A glutamate on a β-strand, its charge set among leucine and phenylalanine side chains, was the most distinctive residue of the site examined here. The target, an SsgA family sporulation and cell division regulator from Streptomycetaceae, was paired with an antibody Fv. All structures and outcomes came from a predictive model, and none was measured.

Target sequence: MRIAQAGAACIPVPVPSVVPLVLRYDSEDPYAVVLDFPTAAAELSAPAAVGPEVAEGGEVSWRVSRELLWAGVRGPAGEGDFRLFPFDERLTELEFHHPLGVALALVGTADLRSFLSATADAVRPGTEHRHVHWPDTVEALLRIADS

Starting antibody: VH: QVQLQQSGPGLVKPSGTLSLTCAVSGASVSDNASWSWVRQSPGRGLEWIGGIYGSGYTEYSPSLKSRVTMSVDQPKNQFSLHLTSVTAADTAVYYCARFGPRSSYWGQGTLVTVSS VL: DIQLTQSPSSLSVSVGDRVTITCRASQAILYRLAWYQQKPGKAPKLLLYAVSNLQSGVPSRFSGSGSGTDFTLTISSLQPEDFATYYCQHNYYKAFFGGGTKVEIK

This is the structural model for those sequences.
């Protein structure tokens, strides 16, 4: 089952601008949410890398933890490449860290919560392992955790 | 308008626990903001002690982390500071504050003296 | 954790002088640098947020600039009411302050 939610993000620096943002979830990759910036501005790509994959034409995609997104809408969360925290009562700040710099985006907190709730309806938190194809030995251990 | 009103004793014995409470009006402690404590010793600068979010997420100053706890009381719309094992070095004016990205709100300040 | 070093620690100035206070961060920060003014016996007052944005009600003689590790507060023409101590702050999930700069009127 695949879920997508189209929306927008604000790139607050150097000059505020609005770009498209698509949130994606696949129940066969149940631990992750994909943040797609289909027409991402240069600020998301330079001076910092904006994710593991940058397509010709400036599309940028980040694969991040669903659990991290849940935490980040209520307080600071994340370490390393992707961090987030409440910007104000309505906006969440997303931070894309790279050795060469940091890129920023502001997203509606309500939009994140709505999307995450939709993913929870598809795959209940704590049951993600049931949607992943594990090796037989790992599956045996996971059956113990589910009992 | 957000207002912060502090309460708590201004005198604490050495080795005791410093306890202060900040009552919030004009906003909810459940808001996505850092509900913080800051202190200032006589003749010294501002020292951030730590902060708590309405979710219970906390961050503490590394120098105080072993002795500090913070809590939120959502029904009373309050947040609190507890600092254990106090010494004379903890004598300071203590402020509660709300730190947002574009704003800050401060309590009135409470002088806490650690003395026997 | 990020340490903020302010300079100078104090300065004596005259009304009408241009005042410059610097804040250096131990690691690069993007934009979450704030400036506060504190007068004796009062809580600090936010002057600028996000490096250069004036808080509502703050006179336009105050300005901020900088990026990376180096940040500056400028008072273009000092007024009698600007006698105070000034602090920078990295306003993130840890909200550390600089050591302060006392501005005394000569």
């Amino acid at each position: 089952m695949r879920i997508a939610q189209a929306g927008a993000a604000c790139i607050p620096v150097p000059v505020p601008s609005v770009v498209p943002l698509v949130l994606r979830y696949d129940s066969e990759d149940p631990y992750a949410v994909v943040l797609d910036f289909p027409t991402a501005a240069a600020e998301l790509s330079a001076p910092a890398a904006v994710g593991p994959e940058v397509a010709e034409g400036g599309e940028v995609s980040w694969r991040v933890s669903r659990e991290l997104l849940w935490a980040g809408v209520r307080g600071p969360a994340g370490e390393g490449d992707f961090r987030l925290f409440p910007f104000d009562e309505r906006l969440t700040e997303l931070e894309f860290h790279h050795p060469l710099g940091v890129a920023l985006a502001l997203v509606g907190t309500a939009d994140l919560r709505s999307f995450l709730s939709a993913t929870a309806d598809a795959v209940r938190p704590g049951t993600e392992h049931r949607h992943v194809h594990w090796p037989d030995t790992v599956e045996a251990l996971l059956r113990i955790a589910d009992s | 308008q957000v207002q912060l009103q502090q309460s708590g004793p201004g005198l604490v014995k050495p080795s005791g626990t410093l306890s202060l409470t900040c009552a919030v009006s004009g906003a909810s402690v459940s808001d996505n903001a850092s509900w913080s404590w800051v202190r200032q010793s006589p003749g010294r600068g501002l020292e951030w002690i730590g902060g708590i979010y309405g979710s219970g997420y906390t961050e503490y100053s590394p120098s105080l982390k072993s002795r500090v706890t913070m809590s939120v009381d959502q029904p009373k719309n309050q947040f609190s500071l507890h600092l254990t094992s106090v010494t004379a070095a903890d004598t300071a004016v203590y402020y509660c504050a709300r730190f947002g990205p574009r704003s800050s709100y401060w309590g009135q300040g409470t002088l806490v003296t650690v003395s026997s | 954790d990020i340490q903020l070093t302010q300079s100078p620690s104090s300065l004596s100035v005259s009304v009408g002088d241009r005042v410059t206070i610097t804040c250096r961060a131990s690691q690069a920060i993007l934009y979450r640098l704030a400036w506060y003014q504190q007068k004796p016996g009062k809580a600090p007052k936010l002057l600028l947020y996000a490096v250069s944005n004036l808080q509502s009600g703050v006179p336009s003689r105050f300005s901020g600039s900088g990026s990376g590790t180096d940040f500056t507060l400028t008072i273009s023409s000092l007024q009698p009411e600007d006698f105070a101590t000034y602090y920078c702050q990295h306003n993130y999930y840890k909200a550390f302050f600089g050591g302060g700069t006392k501005v005394e009127i000569k």

Residues were numbered sequentially along each chain, without an antibody numbering scheme. Antibody residues are marked heavy or light; the glutamate above was target E93.

## Design 1: CDR-H1 and CDR-L1

The first replacements were heavy N32V, light L30I and light R32I. Heavy N32 had touched target P86 and hydrogen-bonded to the V73 backbone, light L30 had rested on target V102 and L104, and light R32 had met target F85 and formed salt bridges with E93 and E95. Due to these replacements, the predicted interaction was severely undermined, and the starting antibody remained the running best. No reliable pose emerged. Removing the arginine from the glutamates was a plausible cause, though it was not tested alone.

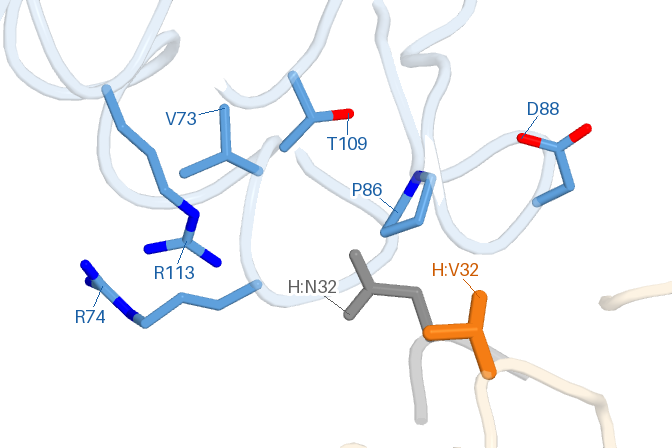
Heavy N32V near target V73, R74 and P86, with the old side chain gray, the new one orange and target residues blue. Throughout, dashed lines are the polar contacts of just the one model drawn; the text follows the consensus of the predictions, so the two can differ.

## Design 2: CDR-H2

Heavy Y53K replaced a tyrosine lying against target G75, P76 and P86. With lysine included, the binder was predicted to underperform the running best by a wide margin, and it was discarded. The complex could not be modelled with confidence. Aromatic rings stack well on proline, and a flexible, charged chain probably could not cover the same surface.

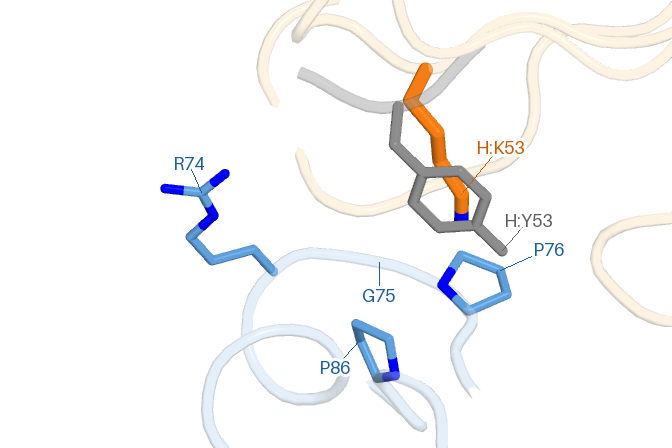
Heavy Y53K beside target G75, P76 and P86.

## Design 3: CDR-L3

Light Y92K replaced a tyrosine that touched target F85 and hydrogen-bonded to E95. Introducing it gave tighter predicted binding, and this design became the running best. The lysine still lay against target F85 but now formed a salt bridge with E95, while light R32 gained contact with target F87. Lysine probably suited the position by offering hydrocarbon to the ring and a positive tip to the acid.

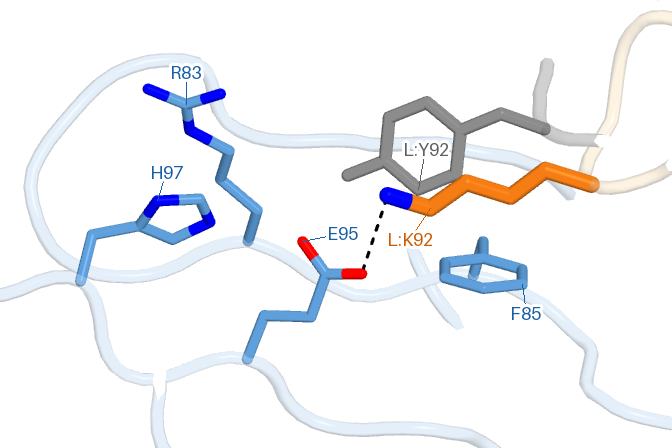
Light Y92K with target R83, F85 and E95.

## Design 4: CDR-H3, CDR-L1 and CDR-L3

This design combined heavy S104G, light L30Y and light Y93E. The serine had no stable contact, the leucine touched target L104, and the tyrosine touched target P76 and F85. The mutant was expected to bind less avidly than the running best and was set aside. Light Y30 additionally reached target V102, light E93 kept only F85, and heavy G104 made no lasting contact. Thinner packing around target P76 or a more flexible CDR-H3 might have contributed.

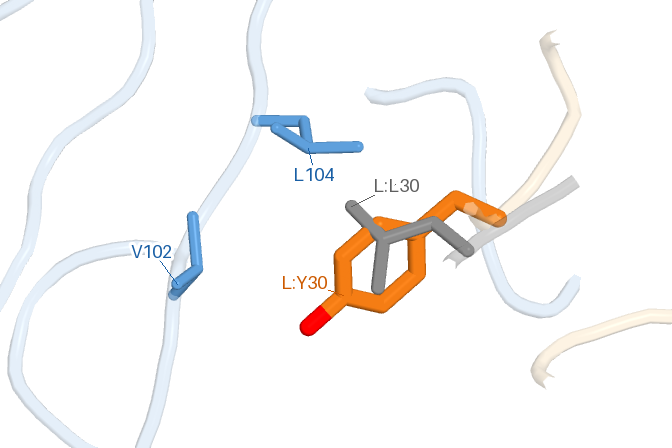
Light L30Y against target V102 and L104.

## Design 5: CDR-H1, CDR-H3 and CDR-L1

Heavy N32I and P101Q were combined with light L30Y. The old residues had touched, respectively, target P86 and E89, F87 and D88, and L104. Together the replacements weakened the modelled interaction, so none was kept. Heavy I32 retained only target P86 and heavy Q101 only F87, while light Y30 added V102. Reduced contact with the target's acidic loop may have outweighed that gain.

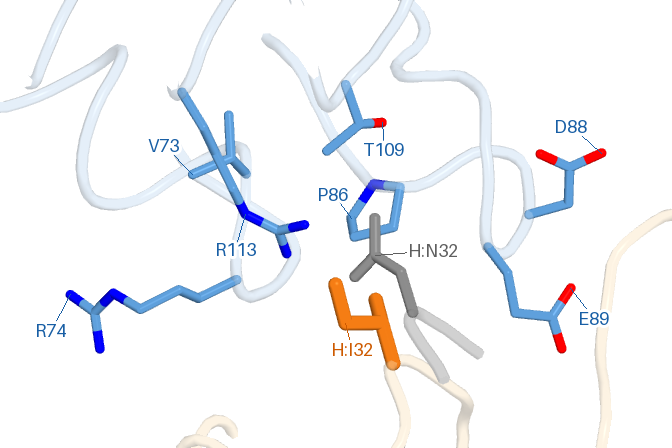
Heavy N32I near target P86, D88 and E89.

## Design 6: CDR-H1, CDR-L1 and CDR-L3

The replacements were heavy D31T, light L30F and light Y93Q, at positions contacting target E89, L104, and P76 and F85, respectively. Carrying all three, the binder was predicted to fall far short of the running best and was dropped. Light F30 spread over target V13, V102 and L104, light Q93 kept its partners, and heavy T31 only grazed target E89. These shifts, with small losses at target G75 and F87, did not explain so large a decline.

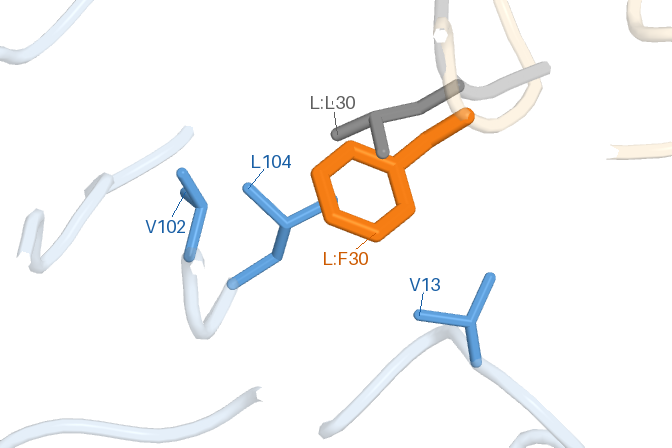
Light L30F with target V13, V102 and L104.

## Design 7: CDR-H2, CDR-H3 and CDR-L3

Heavy Y57D, heavy R98T and light Y93P came next. Both tyrosines had touched target P76, the heavy one also G75 and the light one F85, while the arginine had formed a salt bridge with target E89. Their replacement gave much looser predicted binding, leaving the running best unchanged. No dependable pose was found, perhaps because aromatic cover and a charge pair were removed together.

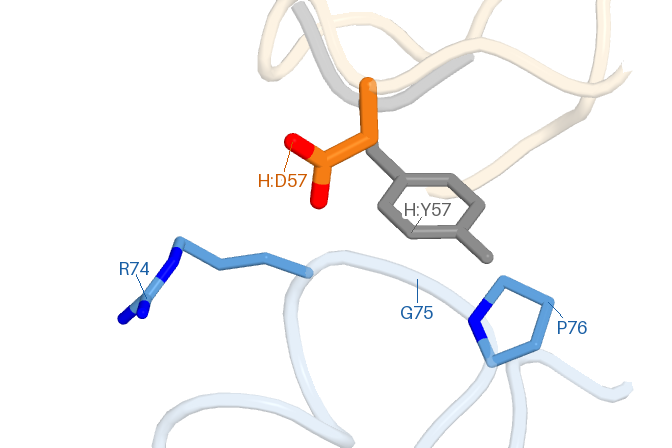
Heavy Y57D near target R74, G75 and P76.

## Design 8: CDR-H2 and CDR-L1

Heavy Y53P and S55N accompanied light Y31L. Heavy Y53 had covered target P76 and P86, heavy S55 had hydrogen-bonded to the target R74 backbone, and light Y31 had touched target F87 and L104 and hydrogen-bonded to E93. The mutant was expected to bind far less avidly and was rejected. Its placement was uncertain. Losing heavy Y53 might have sufficed, and leucine could not supply the light tyrosine's hydrogen bond.

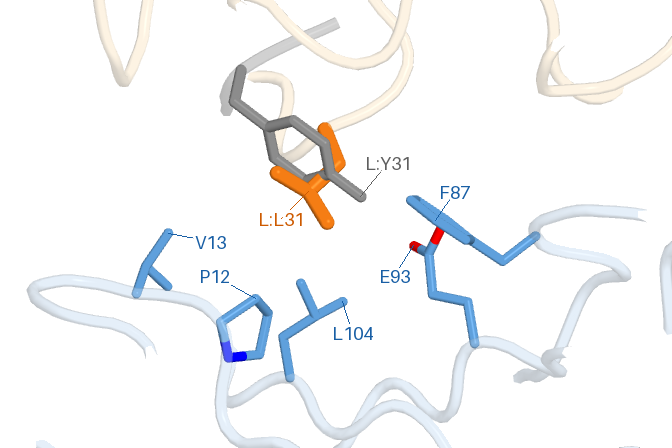
Light Y31L among target F87, E93 and L104.

## Design 9: CDR-H3 and CDR-L3

This design joined heavy G100T, heavy P101Q and light Y93E. The glycine had no persistent contact, the proline touched target F87 and D88, and the tyrosine touched target P76 and F85. Due to these replacements, the predicted interaction was reinforced, and all three entered the running best. Heavy T100 met target D88, heavy Q101 formed a backbone-to-backbone hydrogen bond with target F87, and light E93 kept F85. Unlike proline, glutamine has a backbone NH to donate. Since the glutamine and glutamate had each appeared in weaker designs, the threonine may have helped position the loop.

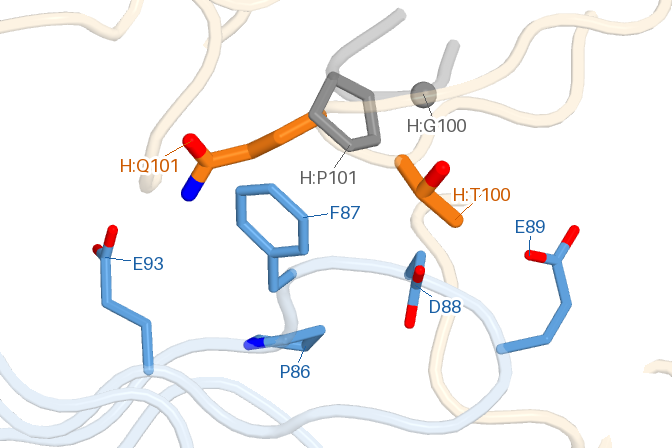
Heavy P101Q and G100T along target P86, F87 and D88.

## Design 10: CDR-H3 and CDR-L1

Heavy T100I was combined with light L30H and Y31H. The threonine had touched target D88 and the leucine L104; the tyrosine had lain among target P12, V13, F87 and L104, hydrogen-bonding to E93. With this set included, the binder was predicted to trail the running best badly and was not retained. No convincing pose resulted. Histidine may have been too short and polar to fill the tyrosine's place, although the effects could not be separated.

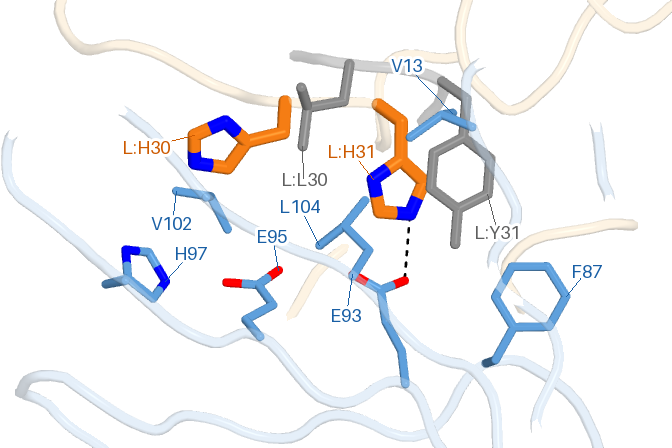
Light Y31H and L30H near target F87, E93 and L104.

## Design 11: CDR-H1

Heavy N32I was now tested alone. The asparagine touched target R74 and P86 and hydrogen-bonded to the G75 backbone. Introducing isoleucine tightened the predicted binding, and it was carried forward. It kept both packing partners but lost the hydrogen bond, as did heavy S55 with target R74. The contacts alone did not explain the gain, though a nonpolar side chain may have been easier to bury beside proline. In design 5, different companion residues may have masked this benefit.

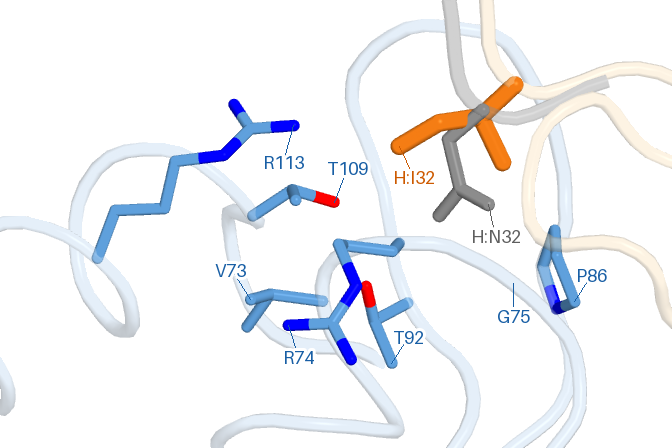
Heavy N32I beside target R74, G75 and P86.

## Design 12: CDR-H2

Heavy Y53Q, S55A and Y57R altered a loop whose tyrosines both touched target P76, with heavy Y53 also on P86 and the serine on R74. The mutant was expected to bind much less avidly than the running best and was abandoned. It yielded no trustworthy pose, consistent with a preference for aromatic rings over the target's prolines.

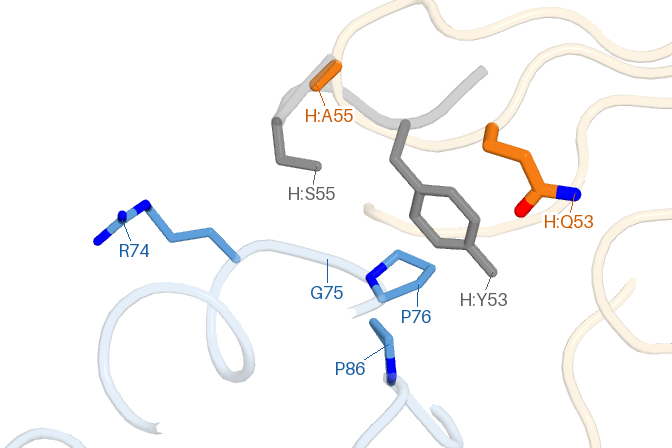
Heavy Y53Q and S55A near target R74, P76 and P86.

## Design 13: CDR-H2 and CDR-H3

The replacements were heavy Y53R, T100S and R102T. The tyrosine had covered target P76 and P86, the threonine had touched D88, and the arginine had touched F87 and formed a salt bridge with D88. These changes greatly undermined the modelled interaction and were not kept. Each position retained its partners, but heavy T102 offered target D88 only a hydrogen bond. The missing charge and aromatic ring probably mattered despite the similar footprint.

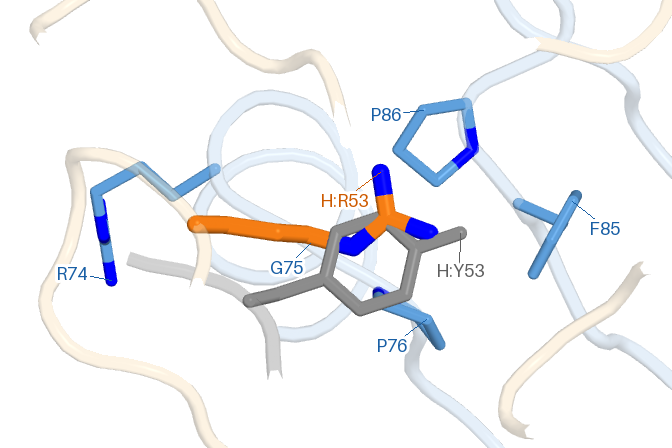
Heavy Y53R against target P76 and P86.

## Design 14: CDR-L3

Light A95V enlarged a residue without steady target contact. With valine included, the binder was predicted to track the running best closely, and alanine was retained. The valine also stayed clear of the target, which likely explained the indifference.

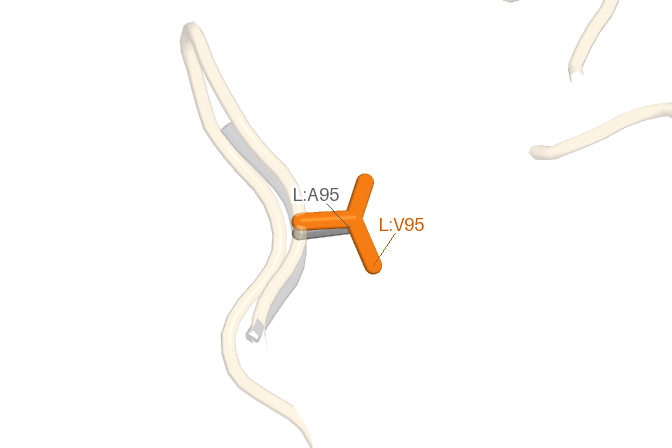
Light A95V, with no target residue close enough to be drawn.

## Design 15: CDR-H3, CDR-L1 and CDR-L3

Heavy Q101R was combined with light L30Y and N91F. The glutamine had packed against target F87 and bonded to its backbone, the leucine had touched target L104, and the asparagine had no stable contact. Introducing them gave tighter predicted binding and a new running best. Heavy R101 preserved the backbone bond and added a salt bridge to target E93. Light Y30 added target V102, while light F91 remained off the interface. The new charge pair was a plausible contributor, but no design isolated it.

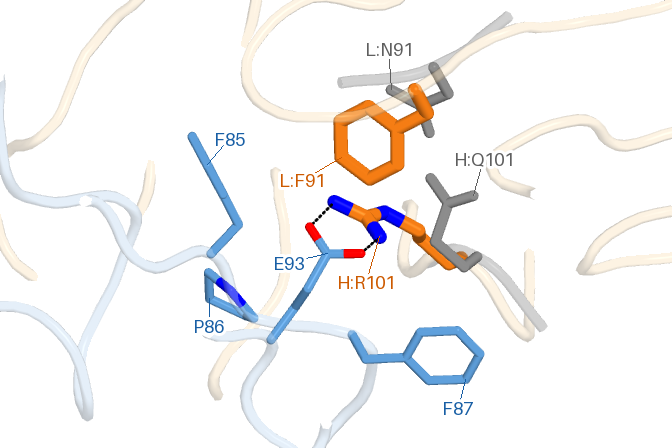
Heavy Q101R and light N91F near target F85, F87 and E93.

## The resulting antibody

Design 15 was the best overall, with a confidently modelled interface and much stronger predicted binding than the start. It carried heavy N32I, G100T and P101R, and light L30Y, N91F, Y92K and Y93E.

Final sequence: VH: QVQLQQSGPGLVKPSGTLSLTCAVSGASVSDIASWSWVRQSPGRGLEWIGGIYGSGYTEYSPSLKSRVTMSVDQPKNQFSLHLTSVTAADTAVYYCARFTRRSSYWGQGTLVTVSS VL: DIQLTQSPSSLSVSVGDRVTITCRASQAIYYRLAWYQQKPGKAPKLLLYAVSNLQSGVPSRFSGSGSGTDFTLTISSLQPEDFATYYCQHFKEKAFFGGGTKVEIK

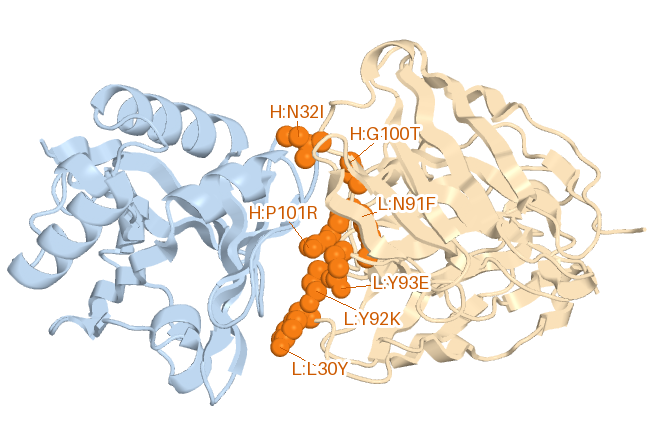
The final complex, with the target pale blue, the antibody pale orange and side chains differing from the start as orange spheres.

The predictions favored positive side chains facing the target's acids: heavy R101 and light R32 at target E93, light R32 and K92 at target E95, heavy R102 at target D88, and heavy R98 at target E89. They also favored aromatic or nonpolar cover for the target's prolines, supplied by heavy Y53, Y57 and I32. Light Y31 combined packing around target F87 and L104 with a hydrogen bond to E93, and a non-proline residue at heavy 101 could bond to the target F87 backbone. Single replacements directly supported only heavy Y53, heavy I32 and light K92; the other preferences rested on combinations.

The predictions disfavored exchanging heavy Y53, heavy Y57 or light Y31 for the residues tried, and removing arginines paired with target acids. Extra bulk at light 30 was no guarantee of improvement, and several replacements fared differently as their companions changed.